Scientist: This site on a ribonuclease H from unclassified Bdellovibrionales sets an exposed strand edge beside a helix bearing both charged and greasy side chains. How can an 87-residue minibinder satisfy them all?

The target is MQRPNTFFVFSDGACRGNPGPGAWGTVIQNSNEKVMATLSGIEFQTTNNQMELLGAINGLKELSKLLTKNLKNAEIYIYSDSKYLVEGISKWLPSWKKRNWKKADNKAPENLALWQSLDQLNSVFKTVHFNWIKGHAGHPQNEYCDQLANDALNDAGC

The starting binder is NEAIEALEDILRSLEENLKELGPNSKVKINYDFDGIFGMLDKDDKDVMKAFSKLYDFYKKNGDYNDPEDLKKIIKLVKELIEKLKKQ

Co-folded model of the target and the binder:
């Protein structure tokens, strides 16, 4: 019997001011819905969109470390309430890559380094599916990510 | 062995994070050692002692930014794996 190679990543960003102190929280689960790891981080001067990107980036990065031998066989489902993240990866990022990381006006996208990190991490797995979920709609994993982010801010005195 | 596989996955992550995390890292990672506990033979005293040492240190020293704490966690994970392989 093959070991299941499907994994789930949930992430959420929080910002107290935009810009201002912010945090991200991330939950990684295996195919049996069992938590493998949780992550969080803070930035004292950041934006909500940067925290949403960092949550996804750090989730995929940690998962790549956990799965080193089986990366190219892993199918990943990422869930986020950030339309910026989900629409960016599905709509904007492909166009930016075709234009050598330039927008239609020939300027670099905002948060370029974060998008490039996300794109690189996206390529190490067999497939990464980004799915939008409605925030504050009773998704336990999304609520857990929100709690992780807010706890990180509170622990830092923000 | 399911516990060994899970611990080896965690060990790989810990070793990679030790290489990457500097003193300024603000990323906190919490691994599922509670799930590991559920996989262990509770009657194996050597395994349970090794797990308790790991779990107690991990819970007390949750700051993953300190390389010396991370090195100690890595050592304790390796010791637990070793005890499990002797089963």
């Amino acid at each position: 019997m093959q070991r299941p190679n499907t994994f789930f990543v949930f992430s959420d960003g929080a910002c107290r001011g935009n810009p201002g102190p912010g945090a991200w929280g991330t939950v990684i689960q295996n195919s049996n819905e069992k938590v493998m790891a949780t992550l969080s981080g803070i930035e004292f001067q950041t934006t909500n969109n940067q925290m949403e990107l960092l949550g996804a980036i750090n989730g995929l990065k940690e998962l790549s470390k956990l799965l080193t031998k089986n990366l190219k066989n892993a199918e990943i489902y990422i869930y986020s309430d950030s339309k910026y993240l989900v629409e960016g990866i599905s709509k904007w990022l492909p166009s930016w890559k075709k234009r050598n990381w330039k927008k239609a006006d020939n300027k670099a996208p905002e948060n370029l380094a974060l998008w490039q990190s996300l794109d690189q991490l996206n390529s190490v797995f067999k497939t990464v599916h980004f799915n939008w979920i409605k925030g504050h709609a009773g998704h336990p994993q999304n609520e857990y990510c929100d709690q992780l982010a807010n706890d990180a801010l509170n622990d830092a005195g923000c | 062995n399911e516990a060994i596989e899970a611990l080896e996955d965690i060990l790989r992550s810990l070793e990679e994070n030790l290489k990457e995390l500097g003193p300024n890292s603000k990323v906190k990672i919490n691994y599922d050692f509670d799930g590991i506990f559920g996989m262990l033979d509770k009657d194996d005293k050597d395994v349970m002692k090794a797990f308790s040492k790991l779990y107690d240190f991990y819970k007390k020293n949750g700051d993953y930014n300190d390389p010396e704490d991370l090195k100690k966690i890595i050592k304790l994970v390796k010791e637990l794996i070793e005890k499990l392989k002797k089963q």

Colleague: Every structure and binding outcome here is computed, not measured. Initially, the binder's strand pairs with target Thr38 and Ser40, while its first helix lies against target Glu62, Lys65 and Leu66. Each variant carries binder replacements made to the reference, the best design so far.

Scientist: Take D9M, N30H, Y31F and G35T. Binder Asp9 forms a salt bridge with target Arg3, Asn30 pairs with target Thr38, Tyr31 grazes the surface and Gly35 has no steady contact. Would this variant bind better or worse?

Colleague: Far better, by prediction, so it becomes the reference. Met9 packs on target Met36 and Leu66, Phe31 on Ala37 and Glu62, and Thr35 on Lys34 while hydrogen-bonding to Val35's backbone. His30 keeps the pairing. Added nonpolar burial probably helps, though no replacement is isolated.

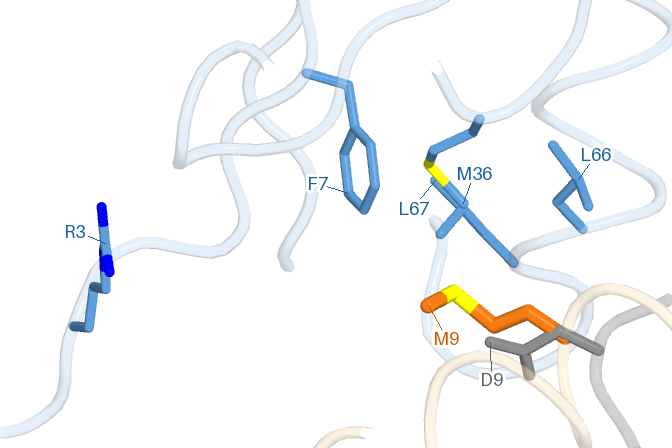
D9M near target Arg3, Met36 and Leu66, with the old side chain gray, the new orange and target residues blue. These views use one predicted model apiece and draw its polar contacts as dashes; the description keeps to bonds found in a majority of the models.

Scientist: Binder Ile29 rests on target Leu39 and Glu62, and binder Asn65 has no steady contact. Could I29V with N65L cost some grip?

Colleague: Yes, the predicted grip loosens greatly, and no reliable pose emerges. The contacts cannot say which replacement is responsible.

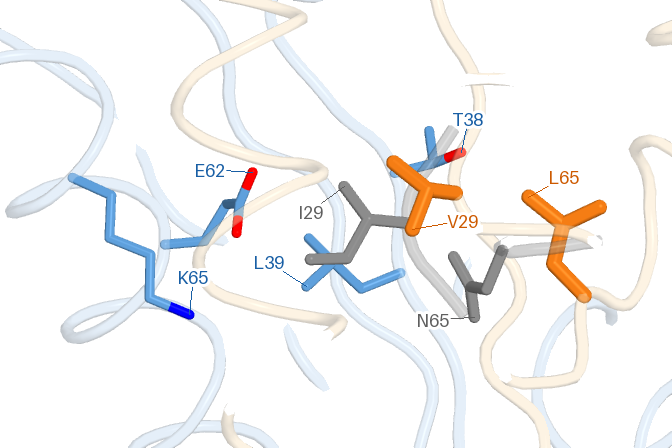
I29V and N65L, with target Leu39 and Glu62.

Scientist: Consider S13I, I29E, H30Y and E82K. Binder Ser13 hydrogen-bonds to target Glu62, Ile29 touches Leu39 and Glu62, His30 pairs with Thr38, and binder Glu82 has no steady contact. Does this raise, lower or preserve binding?

Colleague: It lowers predicted binding sharply, leaving the pose uncertain. Glu29 would put negative charge beside target Glu62 just as Ser13's hydrogen bond disappears, a plausible cause.

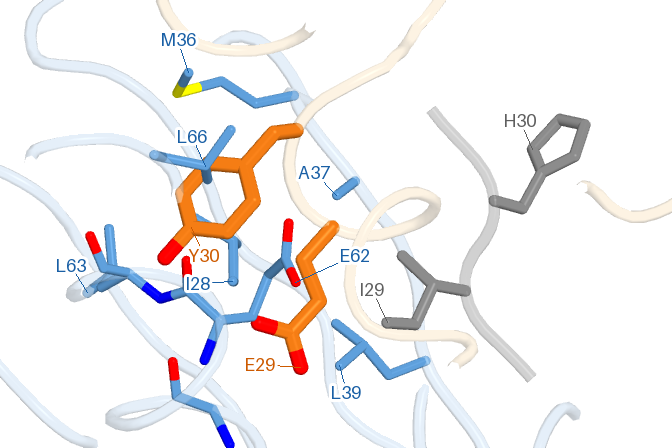
H30Y and I29E laid onto the earlier pose, near target Leu39 and Glu62.

Scientist: Binder Glu16 lies against target Lys65, and Ile73 has no steady contact. Do E16M and I73L improve binding?

Colleague: No, predicted binding declines. Met16 still touches Lys65, but binder Met9 and Asp32 stop packing on target Met36. Losing an acid beside the lysine may hurt, as might altered packing within the binder.

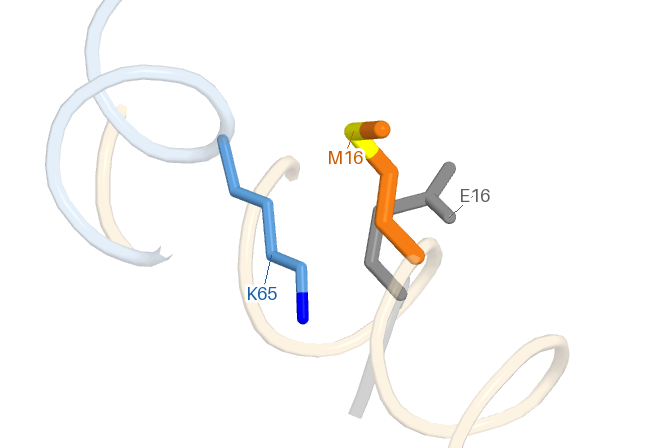
E16M beside target Lys65.

Scientist: Binder Lys28 and His30 pair through their backbones with target Ser40 and Thr38. Where does the K28Q, H30V variant stand?

Colleague: Far behind the reference in the predictions. Gln28 now pairs with target Thr38 and Val30 with Met36, so the strand slips by two residues. Apparently side chains can influence the register even where backbones make the bonds.

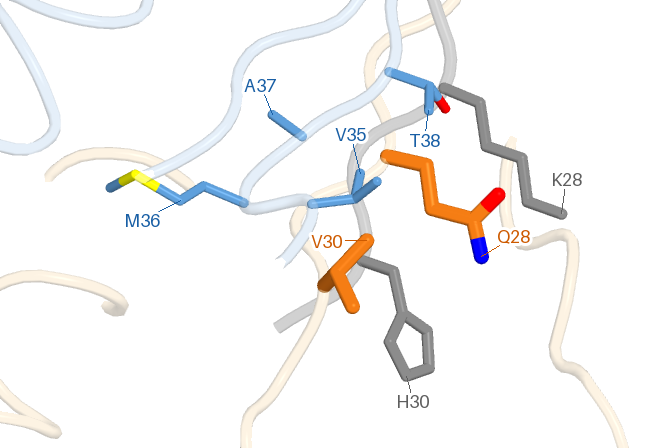
H30V and K28Q near target Met36 and Thr38, with the old binder laid onto the new pose.

Scientist: Binder Glu16 touches target Lys65, and Phe31 covers target Ala37 and Glu62. With E16K and F31L, does it bind less well?

Colleague: Yes, much less well, as modelled. The pose shifts, Leu31 finds no steady contact, and binder Met9 leaves target Met36 and Leu66. Leucine may underfill the ring's space, while Lys16 brings like charge against Lys65.

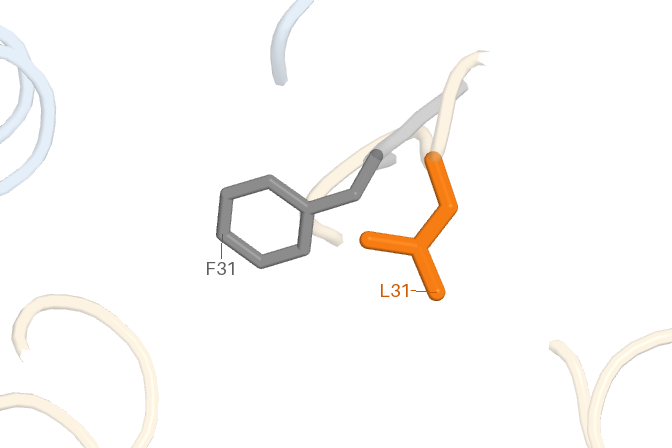
F31L, with the old binder laid onto the new pose and no target residue close enough to draw.

Scientist: Next are R12K, S13I, I29Y and H30D. Binder Arg12 hydrogen-bonds to target Leu66 and Thr68, and Ser13 to Glu62; Ile29 touches Leu39, and His30 pairs with Thr38. Better or worse?

Colleague: Far worse, computationally, in a different pose. Lys12 loses contact, Ile13 touches target Leu66, Tyr29 hydrogen-bonds to Glu62, and Asp30 pairs with Met36. Tyrosine's bulk may help displace the strand.

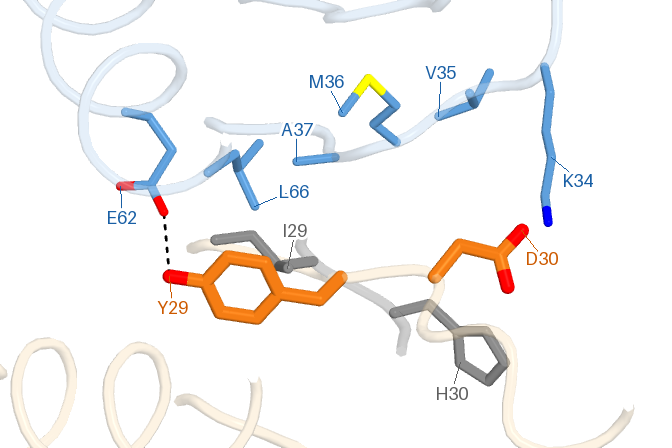
I29Y and H30D near target Met36, Glu62 and Leu66, with the old binder laid onto the new pose.

Scientist: Binder Met9 lies on target Met36 and Leu66, and Phe31 on Ala37 and Glu62. Could M9I with F31Y weaken the hold?

Colleague: Yes, the modelled hold weakens greatly. Ile9 keeps only Leu66, while Tyr31 leaves Ala37, touches Leu66 and hydrogen-bonds to Glu62. That bond seemingly cannot repay the lost packing.

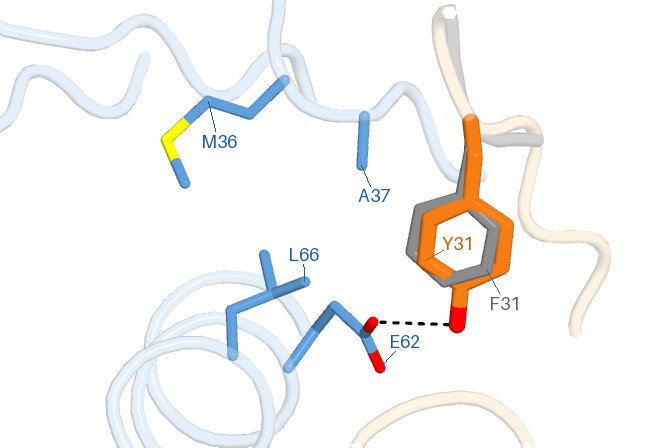
F31Y among target Met36, Ala37, Glu62 and Leu66.

Scientist: Consider M9S, H30N, F31Y and T35S. Binder Met9 and Phe31 supply that same packing, His30 pairs with target Thr38, and Thr35 holds target Lys34 and Val35. What happens to binding?

Colleague: It is predicted to fall steeply. Ser9 hydrogen-bonds to target Leu66's backbone and Asn30 stays paired, but Tyr31 only brushes the target, Ser35 loses Val35, and binder Asp32 releases target Met36. Smaller or more polar groups probably cover this patch poorly.

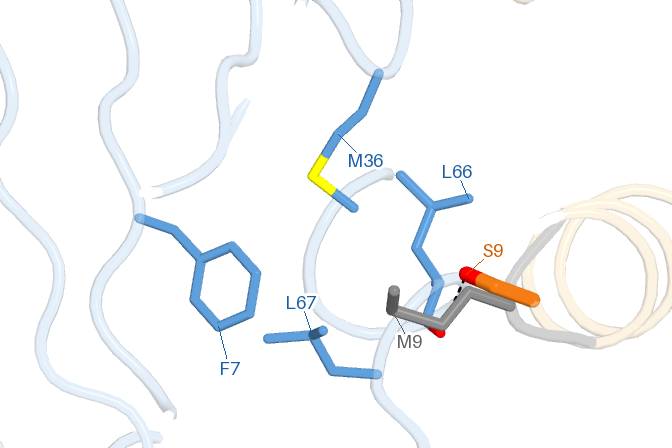
M9S near target Phe7, Met36 and Leu66.

Scientist: Binder Gly22 has no steady contact, and Ile29 touches target Leu39 and Glu62. Do G22D and I29V improve binding?

Colleague: Yes, predicted binding improves, making this the reference. Val29 keeps Leu39, and Asp22 makes no steady contact. Binder Met9 gains target Phe7 and binder Tyr64 hydrogen-bonds to Glu62, although two salt bridges go. Valine evidently can fit, which casts suspicion on N65L earlier, unless G22D compensates here.

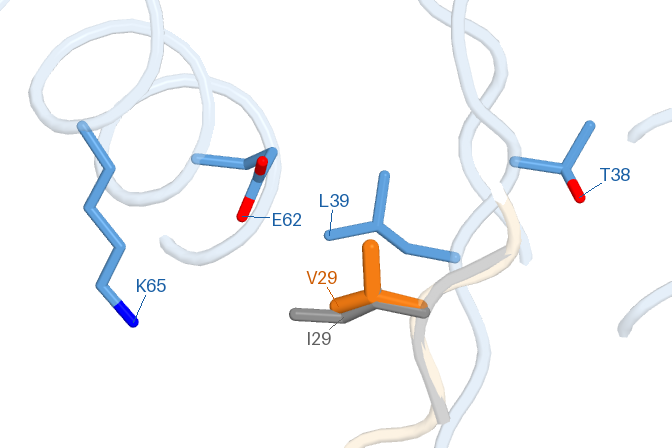
I29V near target Leu39 and Glu62.

Scientist: Now I10A, E16D, V27I and V29F. Binder Ile10 grazes target Leu66, Glu16 touches Lys65 and Thr68, Val27 rests on Trp24, and Val29 on Leu39. Where does this variant stand?

Colleague: Far behind, by prediction. The pose shifts: Ile27 moves to target Leu39 and Glu62, and Phe29 to Leu66. Ala10 loses contact, and Asp16 keeps only Lys65. The larger side chains may not fit their original places.

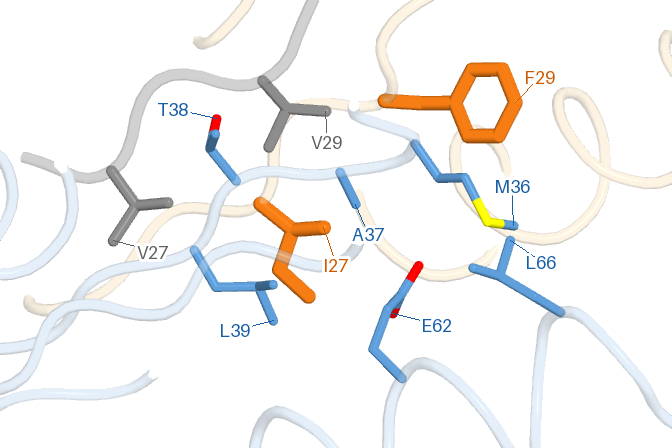
V27I and V29F near target Leu39, Glu62 and Leu66, with the old binder laid onto the new pose.

Scientist: Binder Asn17 hydrogen-bonds to target Lys65, and Val27 sits on target Trp24. Does the N17K, V27L variant bind less well?

Colleague: Yes, far less well in the model, with no dependable pose. Lys17 could repel Lys65, and Leu27 could crowd Trp24.

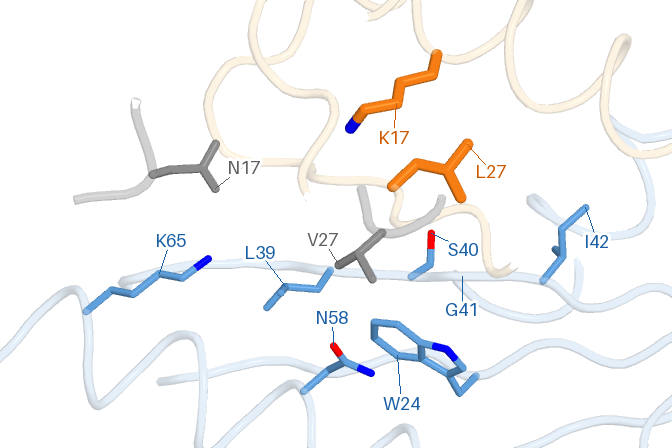
V27L and N17K, with target Trp24 and Lys65.

Scientist: Take M9A, K28F, T35S and Y64F. Binder Met9 spans target Phe7, Met36 and Leu66; Lys28 pairs with Ser40, Thr35 holds Lys34 and Val35, and Tyr64 bonds to Glu62. Better or worse?

Colleague: Much worse, as computed. Phe28 stays paired, but Ala9 reaches only Leu66, Ser35 merely skims Lys34, and Phe64 lacks the hydroxyl for Glu62. These losses probably add up.

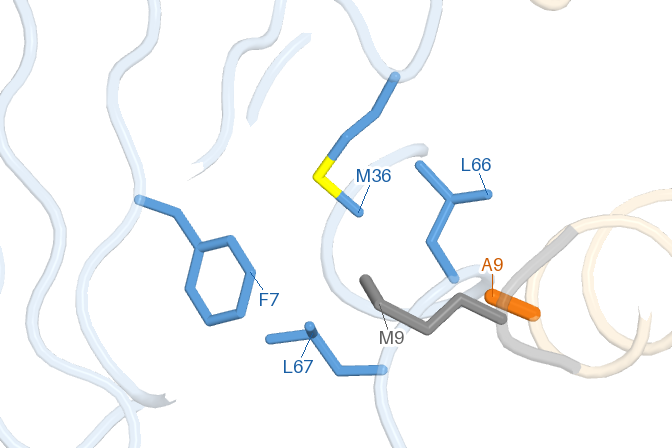
M9A near target Phe7, Met36 and Leu66.

Scientist: Binder Ile10 grazes target Leu66, Arg12 touches Thr68, Lys26 skims Ile42 and Phe44, and Lys28 pairs with Ser40. Could I10L, R12L, K26D and K28I cost grip?

Colleague: Yes, the expected grip is far looser, and no trustworthy pose remains. The contacts leave the cause open.

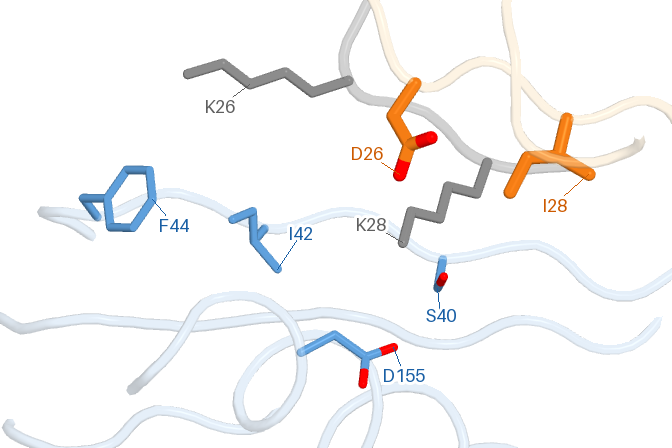
K28I and K26D laid onto the earlier pose, near target Ser40, Ile42 and Phe44.

Scientist: Consider R12N, E20D, I73L and K86A. Of these binder positions, only Arg12 has a steady contact, with target Thr68. Does binding rise, fall or hold?

Colleague: Predicted binding holds, and the reference stays. Asn12 touches target Leu66 and Thr68 and hydrogen-bonds to Leu66's backbone, perhaps offsetting packing lost by binder Phe31 and Asp32. Since I73L is tolerated here, E16M looks the likelier cause of the earlier decline.

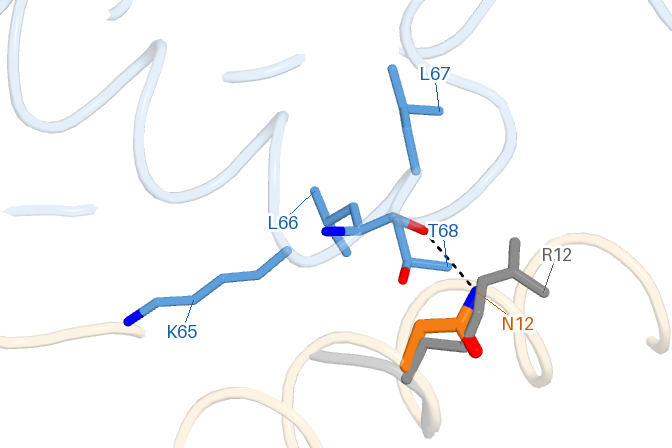
R12N near target Leu66 and Thr68.

Scientist: Binder Arg12 touches target Thr68, and Asn17 bonds to target Lys65. Do R12N and N17H improve binding?

Colleague: No, predicted binding is on a par. Asn12 again bonds to target Leu66's backbone. His17 lies against Lys65 and hydrogen-bonds to target Glu62, while binder Tyr64 loses that partner, apparently an even exchange.

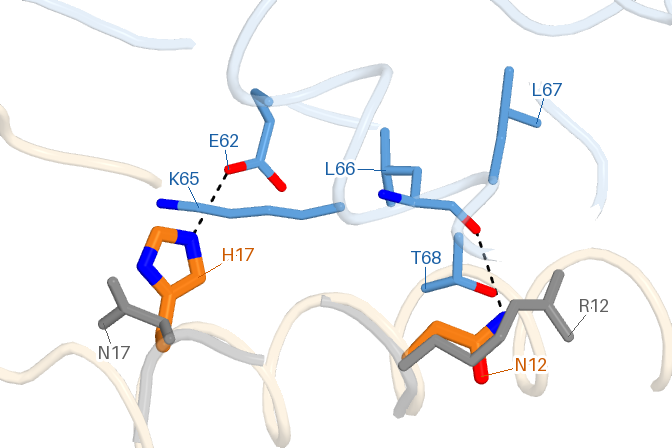
R12N and N17H near target Glu62, Lys65, Leu66 and Thr68.

Scientist: Which design is best overall?

Colleague: The one carrying D9M, G22D, I29V, N30H, Y31F and G35T. It is predicted to bind far better than the start, with a confidently modelled interface.

Its sequence is NEAIEALEMILRSLEENLKELDPNSKVKVHFDFDTIFGMLDKDDKDVMKAFSKLYDFYKKNGDYNDPEDLKKIIKLVKELIEKLKKQ

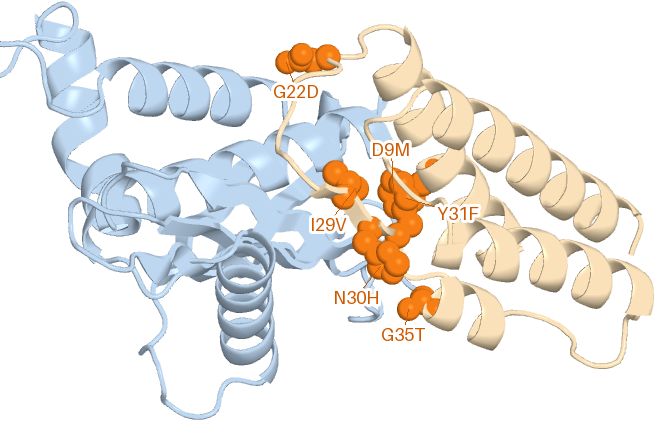
The final complex, with the target pale blue, the binder pale orange and side chains differing from the start as orange spheres.

Scientist: What does this target want from a binder?

Colleague: The predictions favor a strand held in register, with binder Lys28, His30 and Asp32 pairing with target Ser40, Thr38 and Met36. Around it they favor fitted nonpolar side chains: long Met9 across target Phe7, Met36 and Leu66, Phe31 over Ala37, and compact Val27 and Val29 on Trp24 and Leu39. Binder Thr35 adds packing and a hydrogen bond at target Lys34 and Val35.

Target Glu62 and Lys65 suit polar partners, here binder Ser13, Glu16, Asn17 and Tyr64. Asparagine at binder position 12 and histidine at 17 appear tolerated.

Since replacements always come in groups, the cautions are inferences. The predictions disfavor shorter side chains at binder position 9, tyrosine or leucine at 31, extra bulk at 27, aromatic rings at 29, and like charges facing target Glu62 or Lys65.